# Reshaping a nanobody against a dodecin domain-containing protein

The target is a dodecin domain-containing protein from Echinostoma caproni, possibly just one domain of it. Its site is mostly helical, mixing aromatic, aliphatic and acidic side chains beside a short loop.

Target sequence: MSSVPGCRIQWDVTVEGIKSRTDVLIDKARSVYDSIAALTNPSWDEVARKLALFEADYGTERNAIDFTQHVSPDKELRQASCNAARKFSDVEVELE

Starting nanobody (VHH): QVQLVETGGGLVQAGGSLRLSCAASGNTSRIRIMGWFRQAPGKQRELVAAIVNRRVEAYADSVKGRFTISRDNTKGSVYLQMNSLKPEDTAVYYCAANTRGPFSTEFNYWGRGTQVTVSS

A model of the two together, with the target as the first chain:
Amino acid sequence: MSSVPGCRIQWDVTVEGIKSRTDVLIDKARSVYDSIAALTNPSWDEVARKLALFEADYGTERNAIDFTQHVSPDKELRQASCNAARKFSDVEVELE
Amino acid sequence: QVQLVETGGGLVQAGGSLRLSCAASGNTSRIRIMGWFRQAPGKQRELVAAIVNRRVEAYADSVKGRFTISRDNTKGSVYLQMNSLKPEDTAVYYCAANTRGPFSTEFNYWGRGTQVTVSS
């Protein structure tokens, strides 16, 4: 990859990458809710802070993963992104 | 679309109790957080209690130990049991629902409110 020291993570969009990023994000989403469920007698401020700290990261990453199904010329990448979108919808129902 | 209707407000003596009810109707399957807010004259609306993901109850510090939020899963109703009421609890109480994404704290559906008045 880049010859620049300390370079950013290079974007490689692969089917396995989409699957891996999706699973990681879902695990993080479940972890946030598990941490909220483990609180004893929480204040709303505690709960809201946990949700808000993750909200931007979840939305940004989910949108990035979803975007591939609309723009990639590669049918396998589009299908992987579509499958990921379905997984996100399923976990959002689960976390209800 | 979600519609929320509060009942149970009224006048009560300090130290007394009151139970508020919120009936939710419409597309309620997308509700992730149900909550009670209140607004006293001249003050900003503040959250009093919320049920997150149908199981985690959270409260404002000012009402912990005195107020209890609960849910009737059969009817989809949400309740606020208010004990040991103080004059500073006097406010219009609103039921609210959050149907945004799983990490949002934005309440986007609101009832019309019910007046609670606590006399000294």
């Amino acid at each position: 990859m880049s010859s620049v020291p300390g370079c950013r993570i290079q974007w490689d969009v692969t089917v396995e990458g989409i699957k891996s990023r999706t699973d990681v994000l879902i695990d993080k989403a479940r972890s946030v809710y598990d941490s909220i469920a483990a609180l004893t007698n929480p204040s709303w401020d505690e709960v809201a802070r946990k949700l808000a700290l993750f909200e931007a990261d979840y939305g940004t990453e989910r949108n990035a993963i979803d975007f591939t199904q609309h723009v990639s010329p590669d049918k396998e990448l589009r299908q992987a992104s579509c499958n990921a979108a379905r997984k996100f919808s399923d976990v959002e129902v689960e976390l209800e | 679309q979600v519609q929320l209707v509060e009942t149970g407000g009224g006048l009560v003596q300090a130290g007394g109790s009151l139970r508020l009810s919120c009936a939710a109707s419409g597309n309620t399957s997308r509700i992730r957080i149900m909550g009670w807010f209140r607004q006293a004259p001249g003050k900003q609306r503040e959250l009093v209690a919320a049920i997150v993901n149908r199981r985690v109850e959270a409260y404002a510090d000012s009402v912990k130990g005195r107020f209890t939020i609960s849910r009737d899963n059969t009817k989809g109703s949400v309740y606020l049991q208010m004990n040991s009421l103080k004059p500073e609890d006097t406010a219009v109480y609103y039921c609210a629902a959050n149907t945004r994404g799983p990490f949002s704290t934005e309440f986007n559906y609101w009832g019309r409110g019910t007046q609670v008045t606590v006399s000294s």

Every verdict on binding here comes from a prediction about the interface, so structures and outcomes alike are computed, not measured. Residues are numbered sequentially along each chain, without an antibody numbering scheme.

At the start, the binder's CDR1 sits by target Glu92 and Glu96, its CDR2 runs past target Ile36 and Pro42, and its CDR3 reaches target Tyr33, Trp44 and Tyr58. Each step makes substitutions in the best binder so far, called the reference, and is compared with it.

## Arg32His + Ser104Asp

How does Arg32His + Ser104Asp affect the predicted favourability of binding? It is essentially unaffected, so the reference stays.

In CDR1, Arg32 hydrogen-bonds to the backbone of target Glu92 and rests against Glu96, whereas histidine only grazes them. In CDR3, Asp104 brings a negative charge near target Glu55. Both changes look unhelpful, yet the pair is tolerated.

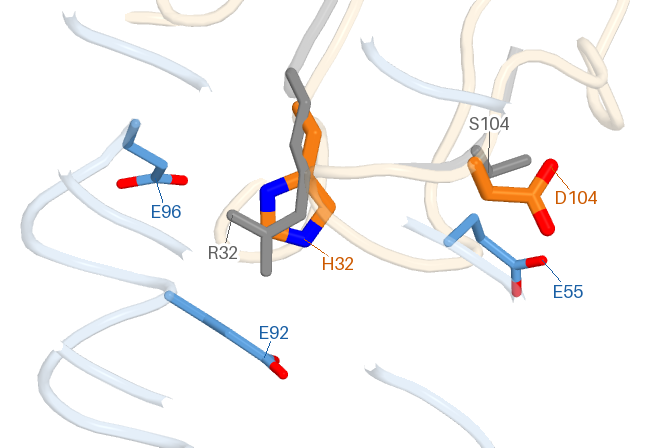
Arg32His + Ser104Asp near target Glu55, Glu92 and Glu96, with old side chains gray, new ones orange and target residues blue. Throughout, dashed lines are the polar contacts of just the one model drawn; the text goes by what most predictions agree on, which may be fewer bonds.

## Pro102Arg + Thr105Trp

Does Pro102Arg + Thr105Trp show enhanced predicted affinity over the reference? No, it is greatly diminished.

In CDR3, Pro102 lies against target Tyr58 and Glu92, its backbone hydrogen-bonded to Tyr33. Binder Thr105 meets target Trp44, Ala48 and Leu51. The variant cannot be placed reliably, perhaps because these much larger side chains lack room.

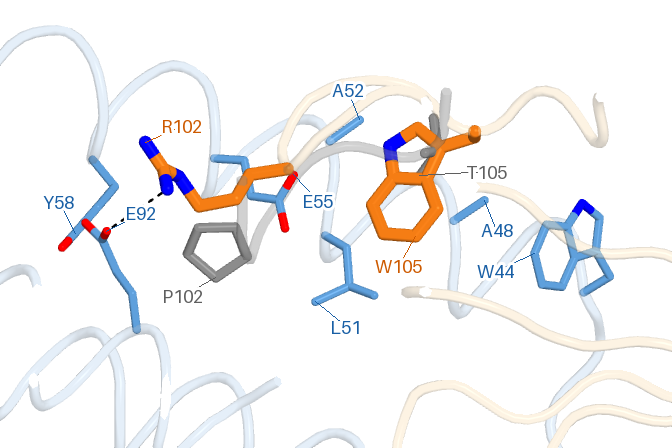
Pro102Arg + Thr105Trp with target Trp44, Leu51, Tyr58 and Glu92.

## Arg30Gln + Glu57His

Is binding expected to be enhanced by Arg30Gln + Glu57His? No, it is expected to weaken.

Arg30 in CDR1 and Glu57 in CDR2 only brush target Glu96 and Pro42, respectively, and neither replacement keeps a lasting contact. The binder shifts, and its framework Lys64 leaves target Asn41 and Ser43. Peripheral charges may help set the orientation.

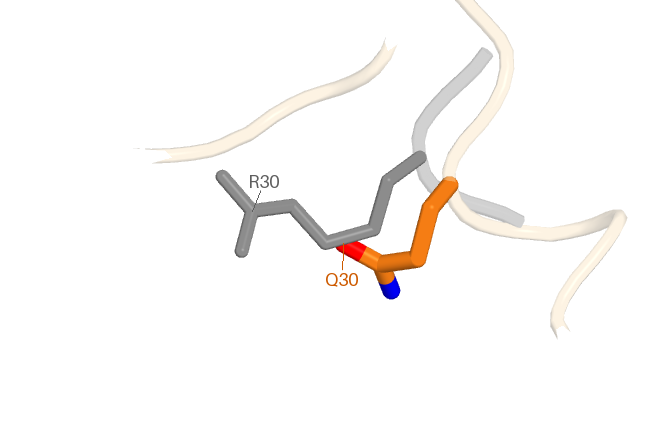
Arg30Gln, with the earlier binder superimposed on the new pose and no target residue near enough to draw.

## Val56Met + Phe107Trp

What does Val56Met + Phe107Trp do to the computed favourability of binding? It goes down sharply.

Val56 in CDR2 nestles against target Ile36 and Ala37, while Phe107 in CDR3 leans on target Trp44. Both replacements are hydrophobic but bigger, and no dependable binding arrangement emerges. Shape may matter as much as greasiness here.

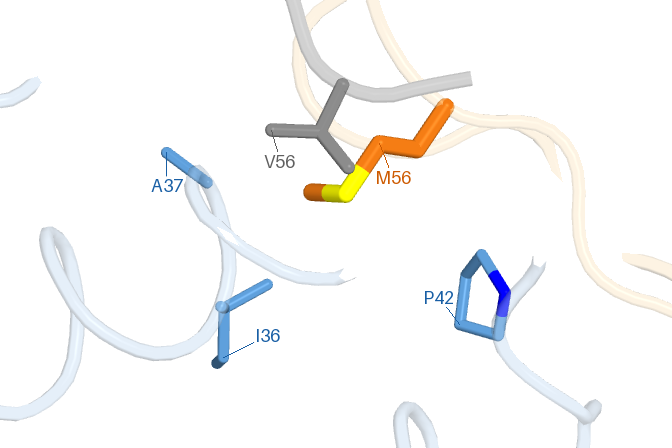
Val56Met beside target Ile36, Ala37 and Pro42.

## Ala58Tyr + Thr105Pro

Does Ala58Tyr + Thr105Pro have higher modelled affinity than the reference? No, far lower.

Ala58 in CDR2 fits against target Pro42 and Trp44, and binder Thr105 touches the same tryptophan. The variant's position is uncertain. Tyrosine could crowd the target's loop, or proline could distort CDR3 by restricting its backbone.

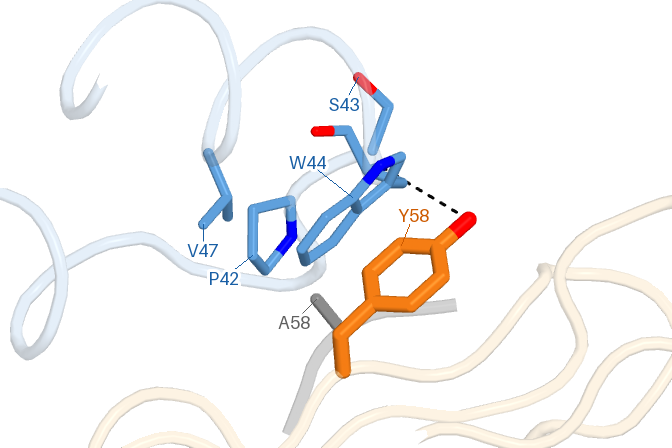
Ala58Tyr beside target Pro42, Ser43, Trp44 and Val47.

## Arg30Pro + Ala58Val

Is predicted binding enhanced by Arg30Pro + Ala58Val? No, it is essentially unaltered, and the starting design remains the reference.

Binder Val58 keeps alanine's contacts and adds target Ser43 and Val47. In exchange, binder Ala50 loses its packing against target Trp44, and binder Tyr59 its backbone hydrogen bond there, so gains and losses may cancel. Binder Pro30 gives up only a glancing contact with target Glu96.

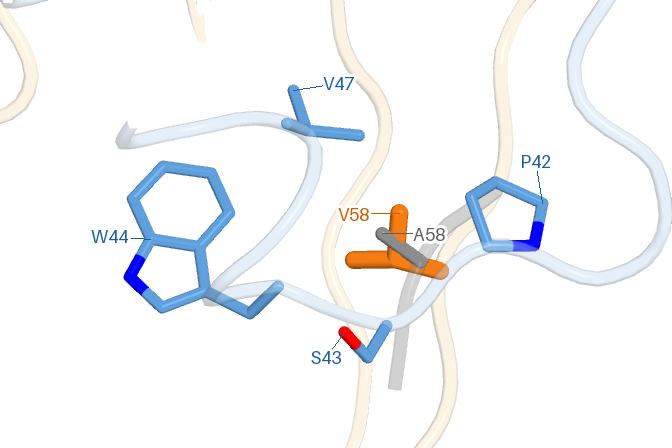
Ala58Val beside target Pro42, Ser43, Trp44 and Val47.

## Ala58Thr + Phe103Met

How does the modelled favourability of binding respond to Ala58Thr + Phe103Met? It falls steeply.

Phe103 in CDR3 occupies a pocket formed by target Ala29, Val32, Tyr33, Phe54, Glu55 and Tyr58. Flexible methionine may fill it less well than a flat ring, while threonine brings a hydroxyl to a largely nonpolar spot. Either could explain why no convincing complex appears.

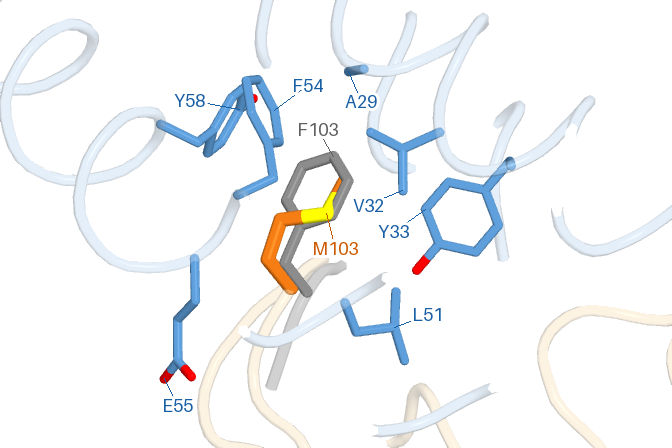
Phe103Met among target Val32, Tyr33, Phe54 and Tyr58.

## Val56Ile + Tyr59Trp

Does Val56Ile + Tyr59Trp show enhanced computed affinity over the reference? Yes, and this variant becomes the new reference.

In CDR2, Ile56 retains target Ile36 and Ala37 and also reaches Tyr33. Binder Trp59 preserves tyrosine's backbone hydrogen bonds with target Pro42 and Trp44. Nearby, binder Val52 meets target Tyr33, and binder Arg55 forms a salt bridge with target Asp34. Fuller CDR2 packing is a plausible cause, though neither substitution can be credited alone.

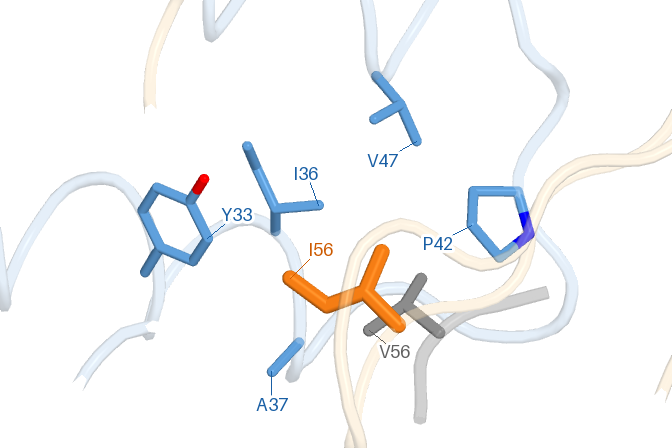
Val56Ile beside target Tyr33, Ile36 and Ala37.

## Arg54Phe + Phe107His

Is modelled binding strengthened by Arg54Phe + Phe107His? No, it is much weaker.

In CDR2, Phe54 rests on target Glu96, which arginine only skimmed. But binder His107 loses phenylalanine's hold on target Trp44, and the nanobody sits differently. A smaller, more polar ring may be a poor partner for that tryptophan.

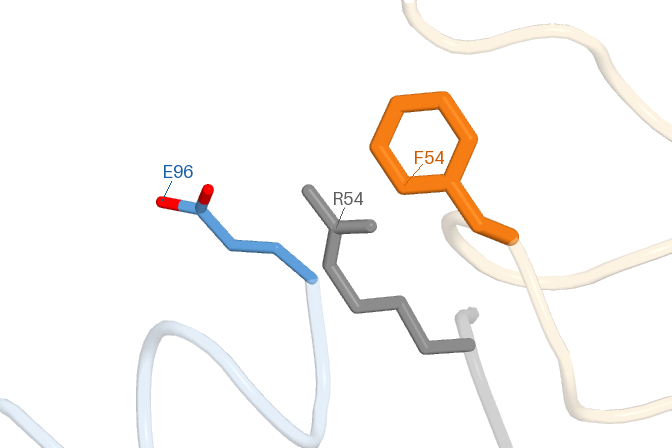
Arg54Phe near target Glu96, with the earlier binder superimposed on the new pose.

## Val52Ser + Asn53Arg

How is the predicted favourability of binding affected by Val52Ser + Asn53Arg? It drops a long way.

Both original CDR2 residues touch target Tyr33, and binder Asn53 also hydrogen-bonds to the backbone of target Leu95. The variant has no trustworthy placement. Serine may sacrifice nonpolar packing, and arginine may be too long to reproduce that hydrogen bond.

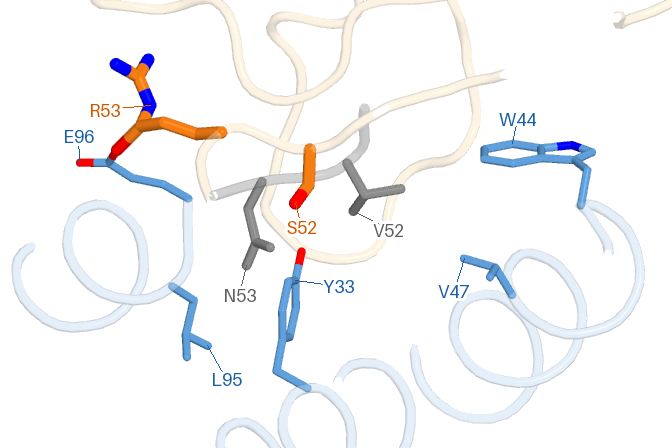
Val52Ser + Asn53Arg with target Tyr33, Trp44, Leu95 and Glu96.

## Phe103Arg + Phe107Asp

Does Phe103Arg + Phe107Asp improve on the reference's expected affinity? No, it diminishes it.

Binder Phe103 fills the pocket by target Phe54, and binder Phe107 covers target Trp44. Neither charged replacement holds a consistent contact, and the nanobody adopts another orientation. The cost of burying charge against nonpolar surfaces is a likely reason.

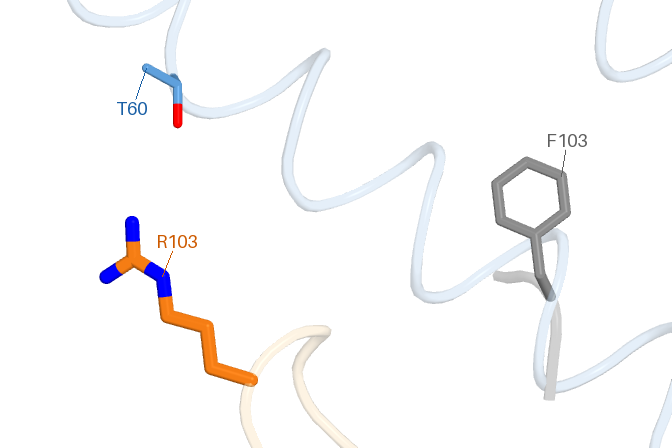
Phe103Arg near target Thr60, with the earlier binder superimposed on the new pose.

## Ala58Tyr + Phe103Trp

Is computed binding enhanced by Ala58Tyr + Phe103Trp? No, it is severely diminished.

In the reference, binder Ala58 adjoins target Trp44 and Val47, while binder Phe103 is already well surrounded in its pocket. Enlarging both leaves the binding geometry unresolved. Crowding seems likely, especially as tyrosine at binder position 58 has accompanied a large predicted loss before.

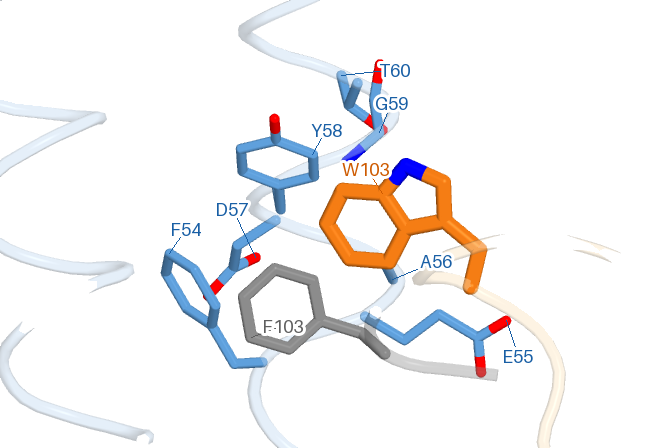
Phe103Trp near target Phe54, Glu55 and Tyr58, with the variant superimposed on the earlier design's pose.

## Ile56Leu + Ala58Thr

What happens to the expected favourability of binding with Ile56Leu + Ala58Thr? It goes down heavily.

Leucine moves the branch point of a side chain that fits against target Tyr33, Ile36 and Ala37. Threonine resembles the valine tolerated earlier at binder position 58, so its polarity beside target Trp44 and Val47 is more suspect than its size. Without a reliable complex, both explanations remain tentative.

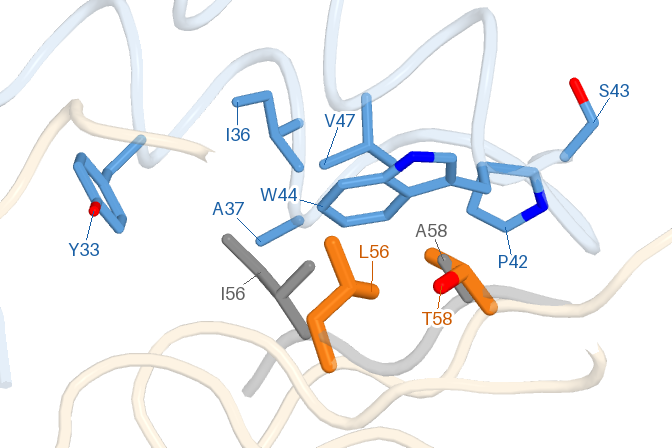
Ile56Leu + Ala58Thr with target Tyr33, Ile36, Trp44 and Val47.

## Asn53Ser + Arg54Lys

Does Asn53Ser + Arg54Lys show greater predicted affinity than the reference? Yes, and both substitutions are carried forward.

Binder Ser53 still touches target Tyr33 and Glu96 but lacks asparagine's hydrogen bond to target Leu95. Binder Lys54 gains a backbone-to-backbone hydrogen bond with target Glu96, which arginine hardly reached. Smaller side chains may let this part of CDR2 settle closer to the end of the target chain.

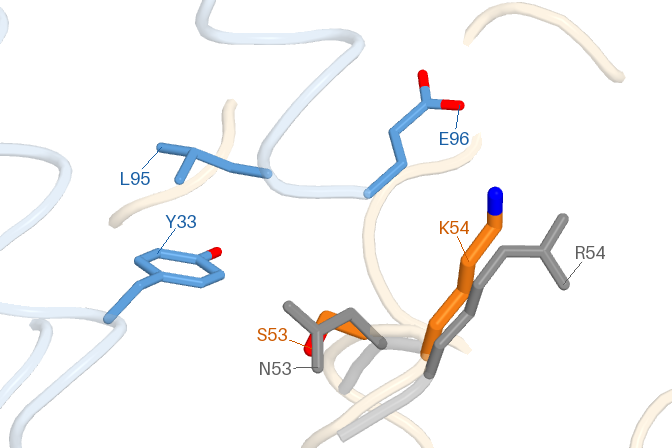
Asn53Ser + Arg54Lys beside target Tyr33, Leu95 and Glu96.

## Arg32Tyr + Glu57Pro

Is binding predicted to be enhanced by Arg32Tyr + Glu57Pro? Yes, and the variant takes over as the reference.

Binder Arg32 by now forms a salt bridge with target Glu96. Tyrosine trades it for packing across target Glu92, Leu95 and Glu96, plus a hydrogen bond to the Glu92 backbone. Binder Ser53 gains hydrogen bonds to the backbone of target Leu95 and Glu96, although the binder's Lys54 backbone bond and Arg55 salt bridge disappear.

Binder Pro57, like glutamate, scarcely meets target Pro42, but it could contribute by stiffening CDR2.

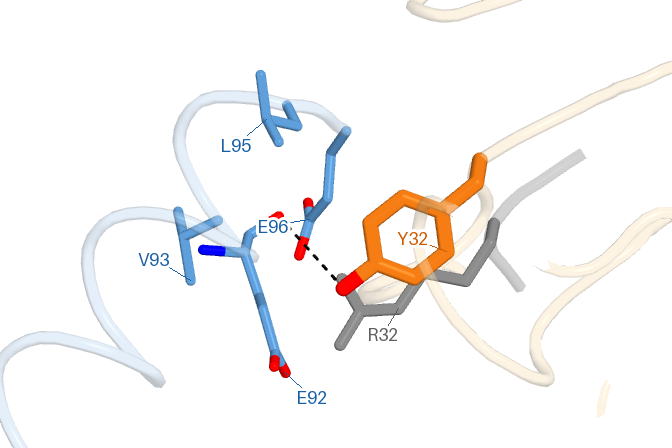
Arg32Tyr beside target Glu92, Val93, Leu95 and Glu96.

## Ile31His + Lys54Arg

How does Ile31His + Lys54Arg change the computed favourability of binding? It goes down.

In CDR1, His31 stays at the fringe of target Glu96, as isoleucine did, and binder Arg54 adds a salt bridge to that glutamate. However, binder Tyr32 and Ser53 lose their hydrogen bonds to the backbone of target Glu92 and Glu96, respectively. Those may be worth more than the new charge pair.

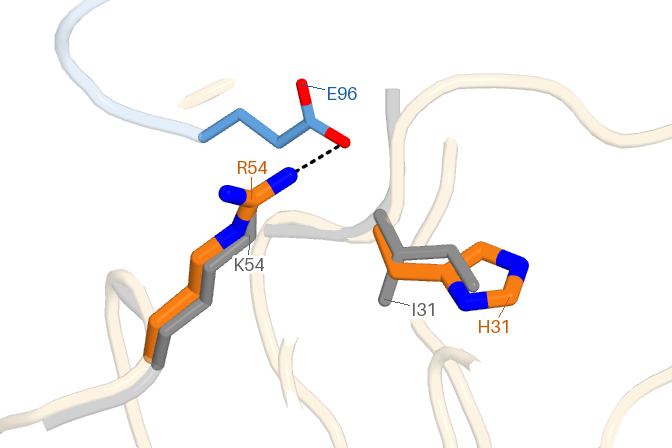
Ile31His + Lys54Arg around target Glu96.

## Tyr32Arg + Trp59Tyr

Does Tyr32Arg + Trp59Tyr raise modelled affinity above the reference? No, it lowers it greatly.

Both restore starting residues, and both keep their position's hydrogen bonds to the target backbone. Packing is what they surrender: binder position 32 against target Glu92, Leu95 and Glu96, and position 59 against target Asn41 and Pro42. Binder Val52 and Ser53 also come away from target Tyr33. This suggests that coverage by one or both of the replaced rings matters.

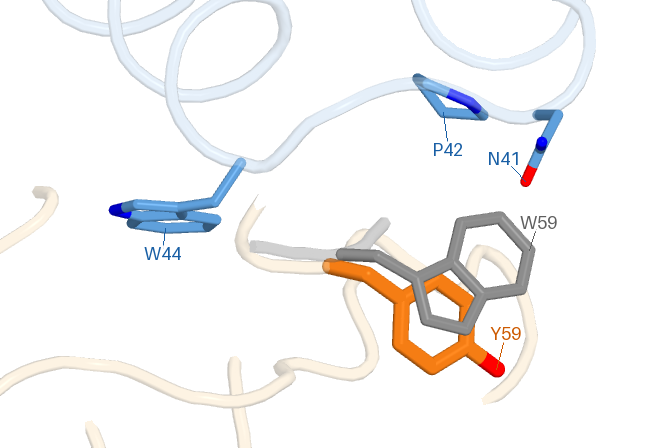
Trp59Tyr beside target Asn41, Pro42 and Trp44.

## Pro102Trp + Phe103Tyr

Is expected binding enhanced by Pro102Trp + Phe103Tyr? No, it is sharply diminished.

Binder Trp102 loses proline's backbone hydrogen bond to target Tyr33 and takes over much of the phenylalanine pocket. Binder Tyr103 retains only target Phe54, Glu55 and Tyr58, while binder Tyr32 lets go of target Glu92 and Leu95. Filling the pocket from a neighbouring position appears to disturb the wider interface.

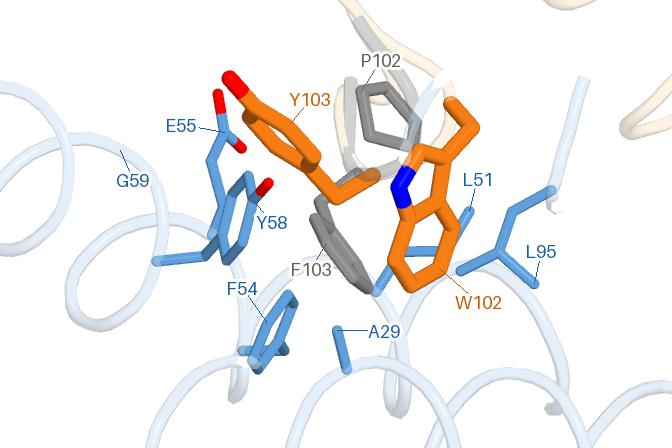
Pro102Trp + Phe103Tyr with target Ala29, Phe54, Tyr58 and Leu95.

## The resulting design

The best design carries Arg32Tyr + Asn53Ser + Arg54Lys + Val56Ile + Glu57Pro + Tyr59Trp. It is predicted to bind far better than the start, with a confidently modelled interface.

Final sequence: QVQLVETGGGLVQAGGSLRLSCAASGNTSRIYIMGWFRQAPGKQRELVAAIVSKRIPAWADSVKGRFTISRDNTKGSVYLQMNSLKPEDTAVYYCAANTRGPFSTEFNYWGRGTQVTVSS

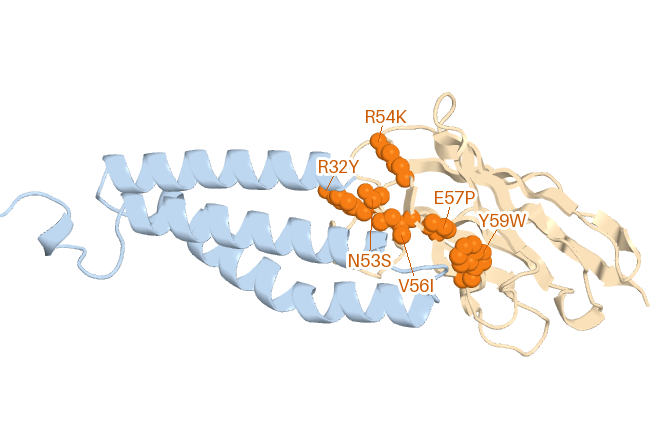
The whole final complex, with the target pale blue, the binder pale orange and side chains that differ from the start as orange spheres.

## What this target wants from a binder

The predictions favour keeping the binder's CDR3 intact: Phe103 in the pocket lined by target Tyr33, Phe54 and Tyr58, with binder Pro102 beside it, and binder Thr105 and Phe107 against target Trp44.

In CDR2, they favour nonpolar Val52 and Ile56 along the helix bearing target Tyr33 and Ile36, a small nonpolar residue at position 58, and binder Trp59 along the target's loop. Near target Glu92 to Glu96, they favour binder Tyr32 and Ser53, which combine packing with hydrogen bonds to the target backbone. Binder Lys54 and Pro57 accompany these gains, and since substitutions come in pairs, individual preferences remain inferences.

The predictions argue against extra bulk or charge at the CDR3 contacts, methionine or leucine at binder position 56, tyrosine or threonine at 58, and adding a salt bridge at the expense of hydrogen bonds to the target backbone.